# Tuning a minibinder against a DnaD domain protein

The starting design is a 75-residue minibinder that lays its second and third helices against a largely helical surface of a DnaD domain protein from Erysipelothrix sp. Every structure and effect described here comes from computational prediction, and none has been confirmed by experiment.

Target sequence, possibly one domain of the protein: MTDLINKIYFDKIRWILAHLKELDVSSDEIVVILAIVVLNEEKLEVNIESIANLTPLTSKQVDDAITLLAAKRYLEIKVCAGEVSFSIDQIFELKKQVNNDVVDLFKIFEEEFSRLLTQNELVRLNEWISEYDRDVIIESLRNASIMQKLNFNYINRILENSKNE

Starting binder: SKTPVELAREEAEEIARRHAREPRSAREIKLDILQLKIKYVQEVLEGGWPREDIERIMDIGDEFEARLLAAEAAR

The predicted pose of the binder on its target:
Amino acid sequence: MTDLINKIYFDKIRWILAHLKELDVSSDEIVVILAIVVLNEEKLEVNIESIANLTPLTSKQVDDAITLLAAKRYLEIKVCAGEVSFSIDQIFELKKQVNNDVVDLFKIFEEEFSRLLTQNELVRLNEWISEYDRDVIIESLRNASIMQKLNFNYINRILENSKNE
Amino acid sequence: SKTPVELAREEAEEIARRHAREPRSAREIKLDILQLKIKYVQEVLEGGWPREDIERIMDIGDEFEARLLAAEAAR
């Protein structure tokens, strides 16, 4: 399945800067991440010296930041044919998780219904995503499935009954 | 006394003046602007400035990158 995030003009740098709280990284780590993104985009060699040259950091500070990022699993250190490279693709798993929760919800509905959803059903599911928590929607779908009443009107009734006000 | 946003704009203007005197490749323009963005993003983070200033710094960088790349293409 194609990743919808990659098809919607994804700006990696701006995504990172919008998610600093969730990443829970230092300023040194952030500037290293940004340098790696741009070096990869420009197809330039990514190493401690090239990163340091783009940042206000010394080579020691870059090395320390890389170590911390690898420990947090945001950065993967790869050795191939004696050459060391750095990958930060794992950082975008956090964004994939947010958007994948929405995409996964559509897939969950399609699997439970054993068919593709109609256009009207997709619109209604989008409306529910804006109004209800993901877990509440999934529970309502599974309740409807258990009751053998898999239709959007019944699921909507369950959702409306779940609201306290 | 000057904010990181004000300093970023001043440095971006200096980068633009330098490129007007000695035109550089599109790659060199992109790297100069990246260096500016990273420097001032770090200043905002370390100085405790409002997070909104990060977006302003990125916008300044994008504005000047587009201007300099357009000038480079016209040569």

Binder helix 2 supplies most of the interface. At one end, its Arg27 and Leu31 rest on target Leu44, and its Lys30 forms a salt bridge with target Glu42. In the middle, binder Leu34 and Ile38 cover a hydrophobic patch that includes target Val31, Val38 and Leu54, while binder Gln35 hydrogen-bonds to the backbone of target Asn53. Farther along, binder Gln42, Leu45 and Glu46 meet the target stretch from Ser27 to Val31. Helix 3 sets Ile54 and Met58 against target Leu17, and its Asp59 and Asp62 pair with target Arg14.

Each candidate makes one or two swaps in the current lead, the best binder design so far.

## 1. Q42F and M58L

With Q42F and M58L, the candidate is expected to be a much stronger binder than the starting design. Binder Gln42 hydrogen-bonds to target Asp28 and touches Val31. Phe42 gives up that bond and spreads its ring over target Ser27, Val31, Pro56 and Leu57. On helix 3, Leu58 keeps the methionine's contact with target Leu17 and trades Ile13 for packing and a backbone hydrogen bond with target Arg14. Elsewhere, binder Arg27 gains a hydrogen bond to the backbone of target Glu42, and binder Val41 reaches target Leu17.

The ring's broader nonpolar contact plausibly helps, but the two swaps share the credit. Both are carried forward in the new lead.

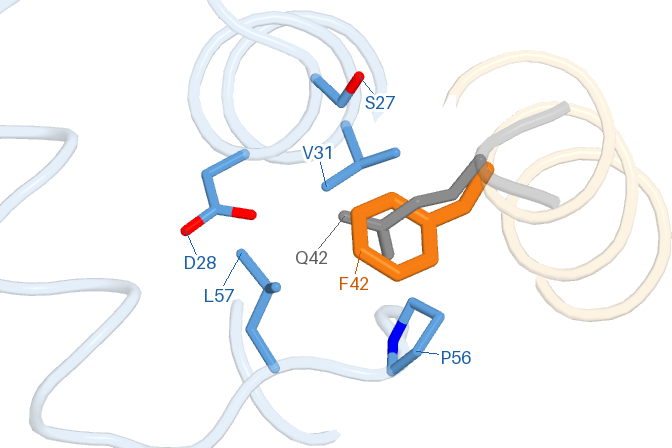
Q42F among target Ser27, Asp28, Val31, Pro56 and Leu57, with the old side chain gray, the new one orange and target residues blue. Throughout, dashed lines are the polar contacts of just the one model drawn; some don't hold up in repeat predictions, and the text doesn't count them.

## 2. Q35M

Q35M is predicted to be strongly deleterious. In the current lead, Gln35 on helix 2 hydrogen-bonds to the backbone of target Asn53 and lies against Leu54. With methionine, the binder has no reliable placement. Methionine is similar in length but cannot donate a hydrogen bond, which suggests that this polar link matters. Gln35 stays.

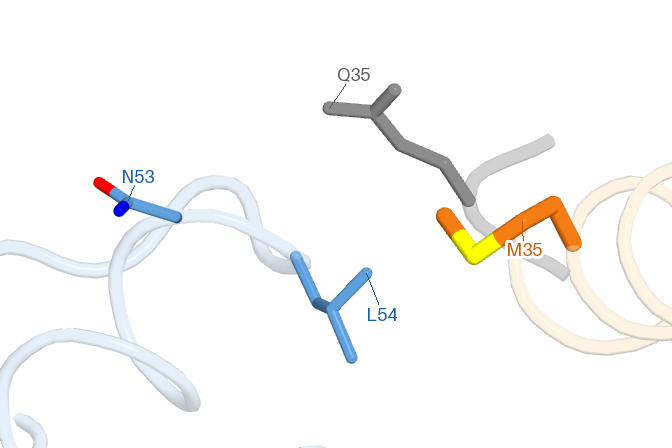
Q35M beside target Asn53 and Leu54.

## 3. R27G and L45I

Pairing R27G with L45I gives a far poorer predicted binder, and neither swap is kept. These positions lie at opposite ends of helix 2, where Arg27 engages target Glu42 and Leu44, and binder Leu45 sits on target Ser27 and Ile30. The candidate yields no dependable complex. Glycine removes a side chain and tends to loosen helices, while isoleucine moves a branch closer to the backbone, so either could be responsible.

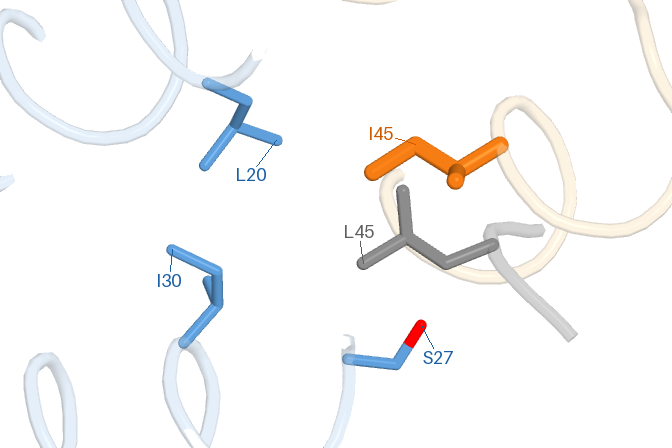
L45I with target Leu20, Ser27 and Ile30.

## 4. E46W and L58M

The candidate carrying E46W and L58M badly underperforms the current lead in silico. Binder Glu46 hydrogen-bonds to target Ser27, although it lies near the like-charged target Asp28. Tryptophan removes that charge but adds considerable bulk, and L58M undoes the earlier swap beside target Arg14 and Leu17. No trustworthy arrangement emerges, the two effects cannot be separated, and the lead stands.

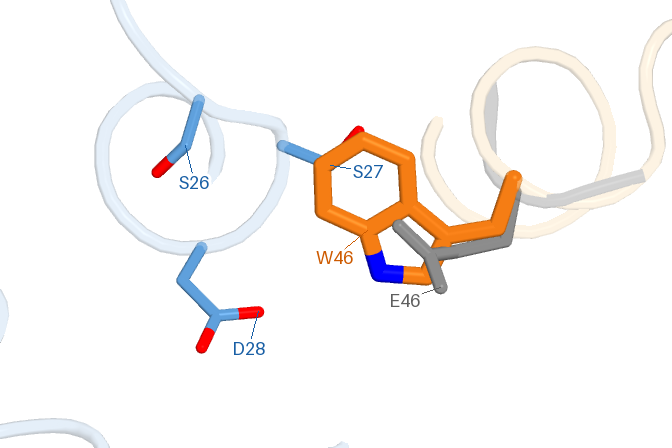
E46W laid onto the earlier design's pose, near target Ser26, Ser27 and Asp28.

## 5. L31Q and F42V

For L31Q with F42V, the predicted effect is strongly negative. Glutamine puts a polar group where binder Leu31 meets target Leu44, and valine has much less reach than the ring that spans target Ser27, Val31, Pro56 and Leu57. Both could erode hydrophobic packing, though the binder's position is too uncertain to show how. The pair is dropped.

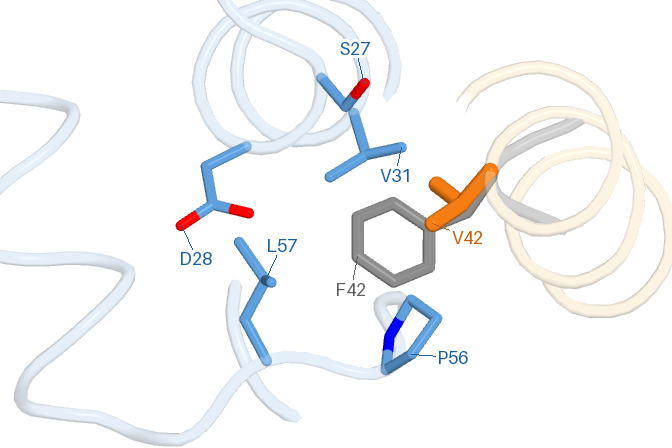
F42V overlaid on the earlier design's pose, with target Ser27, Asp28, Val31, Pro56 and Leu57.

## 6. Q35E and E46Q

Q35E and E46Q together make a poorer predicted binder, so the lead is unchanged. Binder Glu35 still touches target Leu54 but loses the hydrogen bond to the Asn53 backbone. Binder Gln46 keeps a hydrogen bond to target Ser27 and sheds the like-charge pairing with Asp28, but no longer packs against Ser27. Charged glutamate, like methionine, offers no side-chain donor at position 35. That may explain the decline, although E46Q could also contribute.

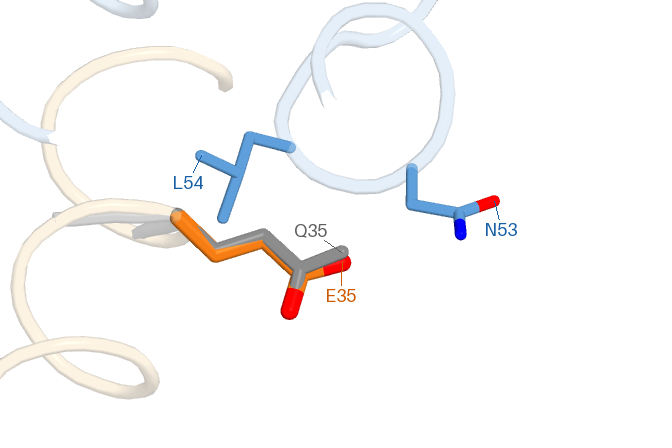
Q35E next to target Asn53 and Leu54.

## 7. I38H

With I38H, the design is expected to be a much weaker binder. Ile38 sits midway along binder helix 2, nestled among target Val31, Leu34, Ala35 and Thr55. The histidine variant cannot be placed with confidence. A flat, polar ring probably suits this mostly aliphatic pocket poorly, and isoleucine is retained.

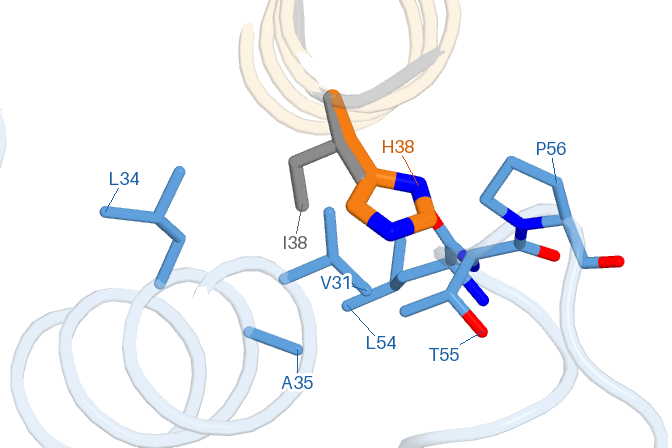
I38H laid onto the earlier design's pose, among target Val31, Leu34, Ala35, Leu54, Thr55 and Pro56.

## 8. F42E and L58I

Combining F42E and L58I is predicted to be highly deleterious. Glutamate replaces the ring lying on target Val31 and Pro56 and would bring negative charge near target Asp28. Isoleucine reshapes the side chain facing target Arg14 and Leu17. No convincing binding mode remains, and neither swap can be blamed alone. Both are discarded.

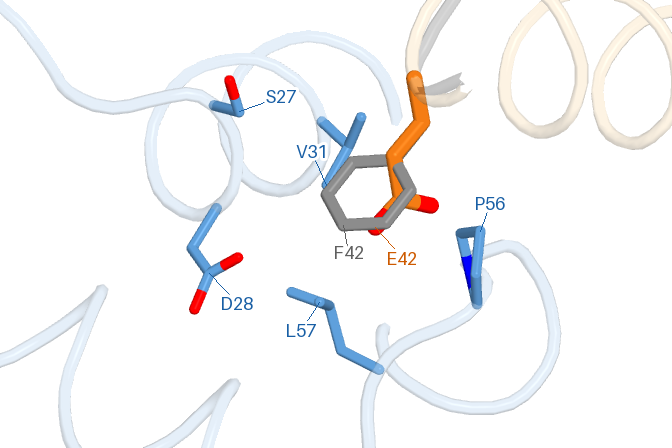
F42E superimposed on the earlier design's pose, with target Ser27, Asp28, Val31, Pro56 and Leu57.

## 9. R51F

R51F is predicted to be neutral. Arg51 on binder helix 3 only grazes target Leu20, and phenylalanine finds no lasting partner, although binder Leu58 picks up a contact with target Ile13. The position seems too peripheral for an added hydrophobic ring to help. The current lead keeps its arginine.

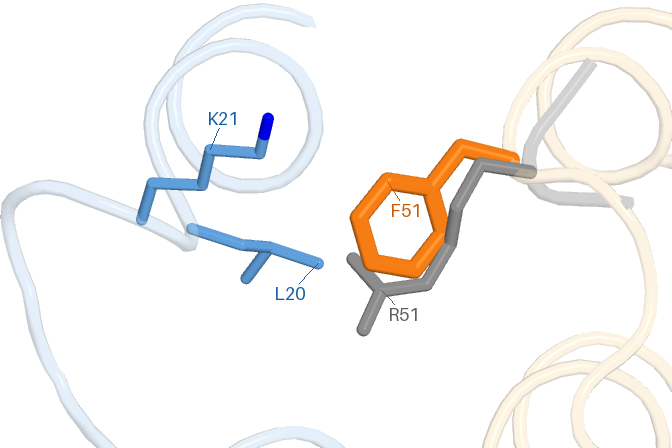
R51F near target Leu20 and Lys21.

## 10. F42N

F42N underperforms in silico by a wide margin and is not adopted. The binder loses the ring that bridges target Ser27 and Val31 in a helix to Pro56 and Leu57 in a loop, and its placement becomes unreliable. Asparagine is probably too short and polar to cover that surface.

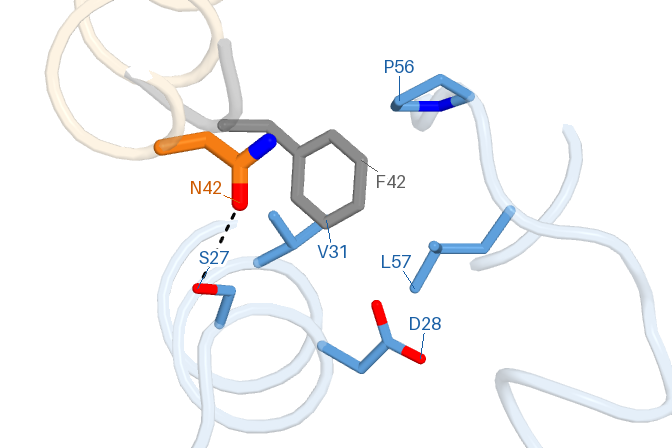
F42N facing target Ser27, Asp28, Val31, Pro56 and Leu57.

## 11. T3S

The predicted effect of T3S is positive. Position 3 lies in a loop near the binder's N-terminus, and neither threonine nor serine touches the target consistently. The contacts do not explain the gain. Ser3 joins Phe42 and Leu58 in the current lead.

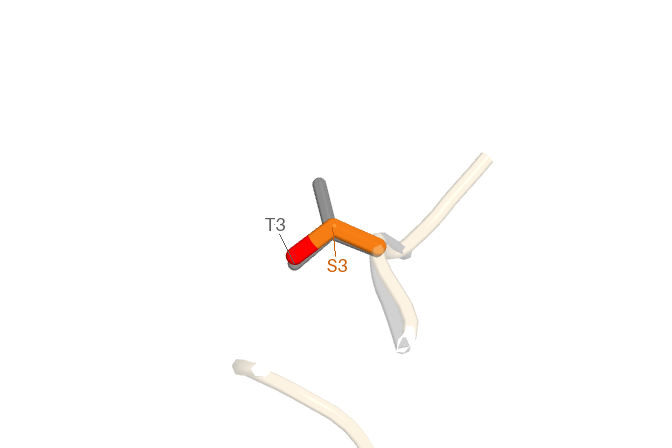
T3S, with no target residue close enough to be drawn.

## 12. L45E

L45E produces a far poorer predicted binder. Binder Leu45 rests against target Ser27 and Ile30, whereas the glutamate variant has no well-defined position on the target. Burying a carboxylate against a hydrophobic side chain costs favorable interactions with water, a likely reason for the loss. Leucine stays.

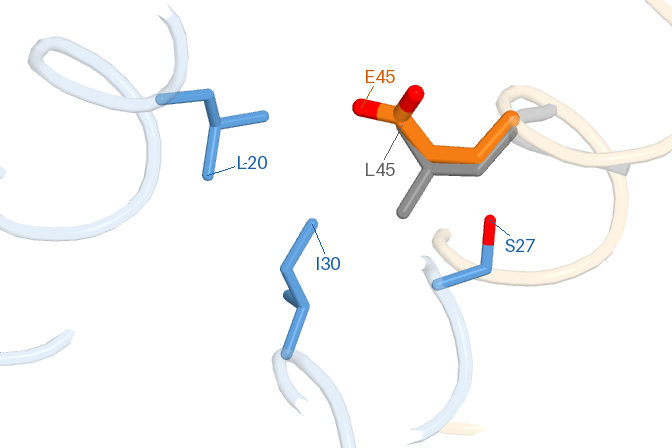
L45E laid onto the earlier design's pose, beside target Leu20, Ser27 and Ile30.

## 13. L45V

L45V is predicted to be strongly deleterious and is set aside. Valine preserves the nonpolar character facing target Ser27 and Ile30, yet no credible complex results. It is shorter than leucine and, like the isoleucine in candidate 3, branches next to the backbone, which helices favor less. The site appears to need leucine's shape as well as its hydrophobicity.

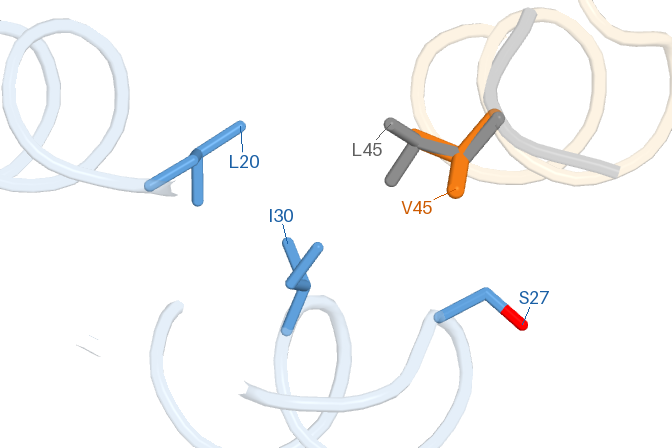
L45V with target Leu20, Ser27 and Ile30.

## 14. R27E

The R27E candidate is expected to be a much weaker binder. Binder Arg27 hydrogen-bonds to the backbone of target Glu42 and leans on Leu44. With glutamate, the binding geometry is unresolved. The swap removes a long hydrogen-bond donor and puts an acid near the acidic target Glu42, and either change could hurt. Arg27 remains in the lead.

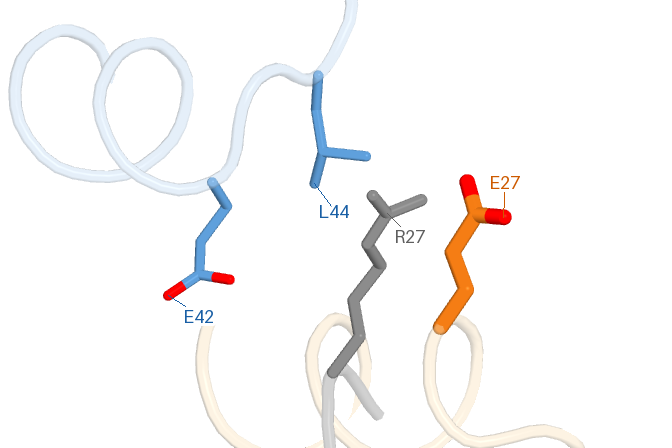
R27E beside target Glu42 and Leu44.

## 15. F42V

On its own, F42V has a strongly negative predicted effect. As in candidate 5, the binder cannot be reliably positioned, so L31Q is not needed to produce that loss. Valine is hydrophobic but presumably too small to reach from target Val31 across to Pro56 and Leu57. Phe42 is kept.

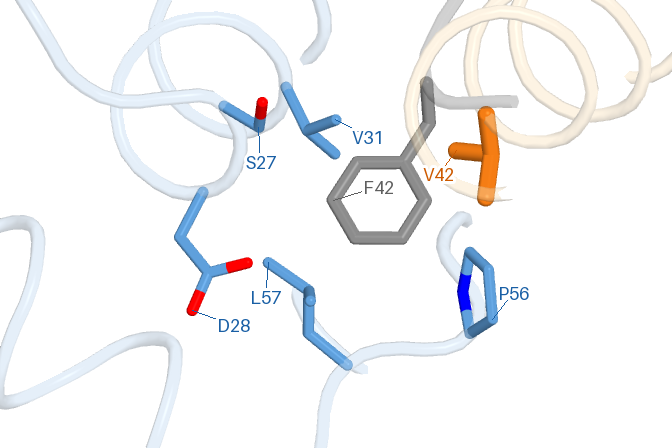
F42V among target Ser27, Asp28, Val31, Pro56 and Leu57.

## 16. E46V and E55G

E46V with E55G greatly underperforms in silico. In the current lead, binder Glu46 hydrogen-bonds to target Ser27, and Glu55 on helix 3 forms a salt bridge with target Arg14. Neither replacement side chain can make those interactions, and glycine may also destabilize the helix. The complex becomes uncertain, with each swap's share unknown, and neither goes forward.

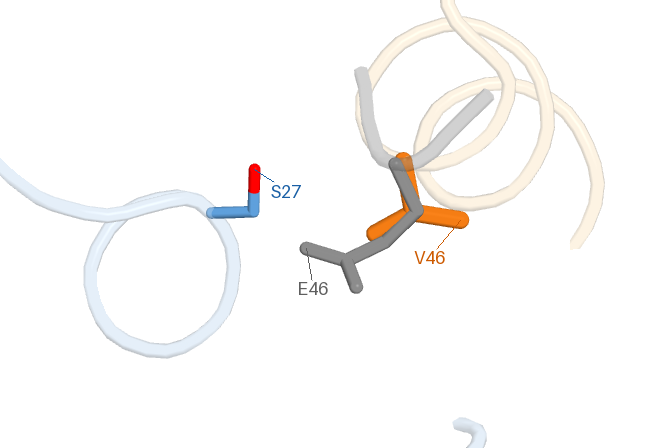
E46V next to target Ser27.

## 17. L34N

L34N is predicted to be strongly beneficial. On binder helix 2, both leucine and asparagine lie against target Val38, and binder Lys30, one turn away, gains packing with target Glu42. The smaller side chain might let the helix settle more snugly, but asparagine shows no new hydrogen bond to the target, and the contacts explain little of so large a gain. Asn34 becomes part of the current lead.

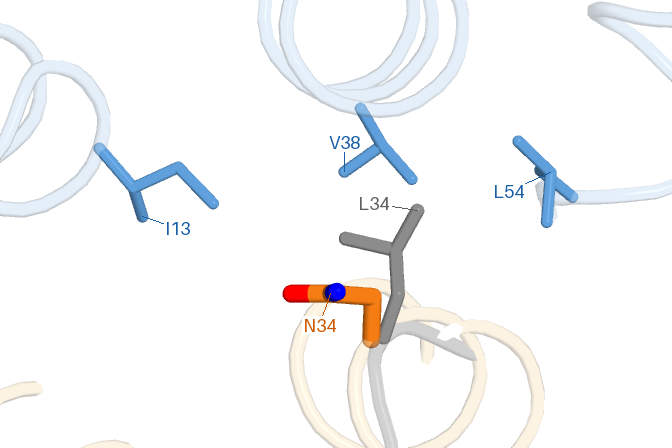
L34N with target Ile13, Val38 and Leu54.

## 18. I38A

I38A makes a much poorer predicted binder and is rejected. Binder Ile38 now contacts target Val31, Leu34, Ala35, Leu54 and Thr55, and trimming it to alanine leaves no dependable fit. A lone methyl group probably leaves the pocket underfilled. Together with I38H, this suggests a need for both bulk and aliphatic character.

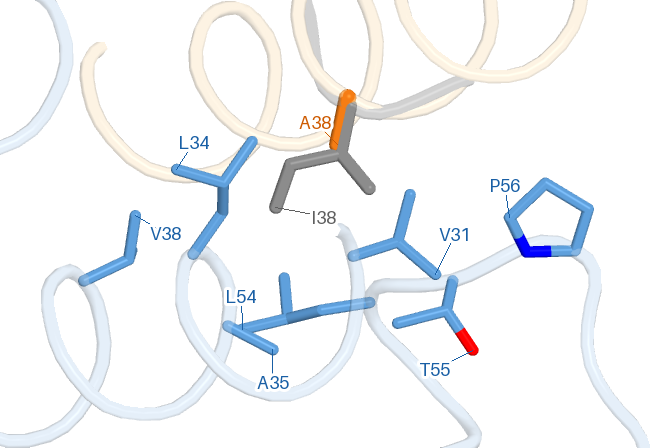
I38A overlaid on the earlier design's pose, among target Val31, Leu34, Ala35, Val38, Leu54, Thr55 and Pro56.

## 19. F42Y

The predicted effect of F42Y is negligible. Binder Tyr42 preserves the ring's contacts with target Ser27, Val31, Pro56 and Leu57, and adds packing and a hydrogen bond with Asp28. Meanwhile, binder Ile38 loses touch with target Leu54. That loss, or the cost of taking the hydroxyl out of water, may offset the new bond. The lead retains Phe42.

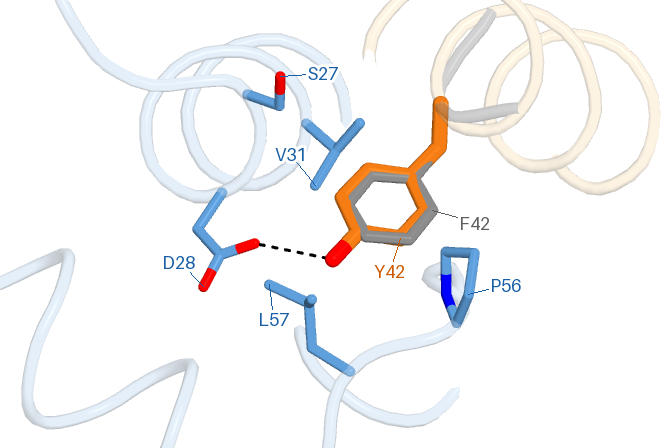
F42Y facing target Ser27, Asp28, Val31, Pro56 and Leu57.

## The final design

The best design is candidate 17, which carries T3S, L34N, Q42F and M58L. It is expected to be a much stronger binder than the starting design, and its interface is predicted with confidence.

Final binder: SKSPVELAREEAEEIARRHAREPRSAREIKLDINQLKIKYVFEVLEGGWPREDIERILDIGDEFEARLLAAEAAR

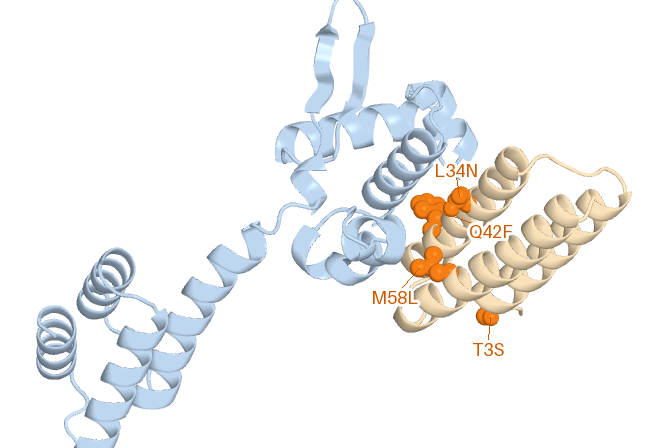
The whole final complex, with the target pale blue, the binder pale orange and the side chains that differ from the start as orange spheres.

## What this target wants from a binder

The predictions favor a closely fitted hydrophobic ridge on binder helix 2. Its Ile38 fills the pocket around target Val31, Leu34 and Ala35, an aromatic ring at position 42 reaches target Pro56 and Leu57, and its Leu45 covers target Ser27 and Ile30. Phenylalanine and tyrosine serve about equally as the ring.

Around the ridge, the predictions favor hydrogen-bond donors at binder Arg27 and Gln35, directed at the backbone of target Glu42 and Asn53 respectively. They also prefer asparagine to leucine at binder position 34 and serine to threonine at position 3, for unclear reasons. Helix 3 offers nonpolar Ile54 and Leu58 to target Leu17 and acidic side chains to target Arg14, while binder Glu46 bonds to target Ser27, although no single swap isolates these contributions.

The changes predicted to be worth avoiding are small or polar aliphatic replacements along the ridge, histidine at binder position 38, and loss of the donors at 27 and 35. Added hydrophobic bulk at the peripheral position 51 brings no predicted benefit.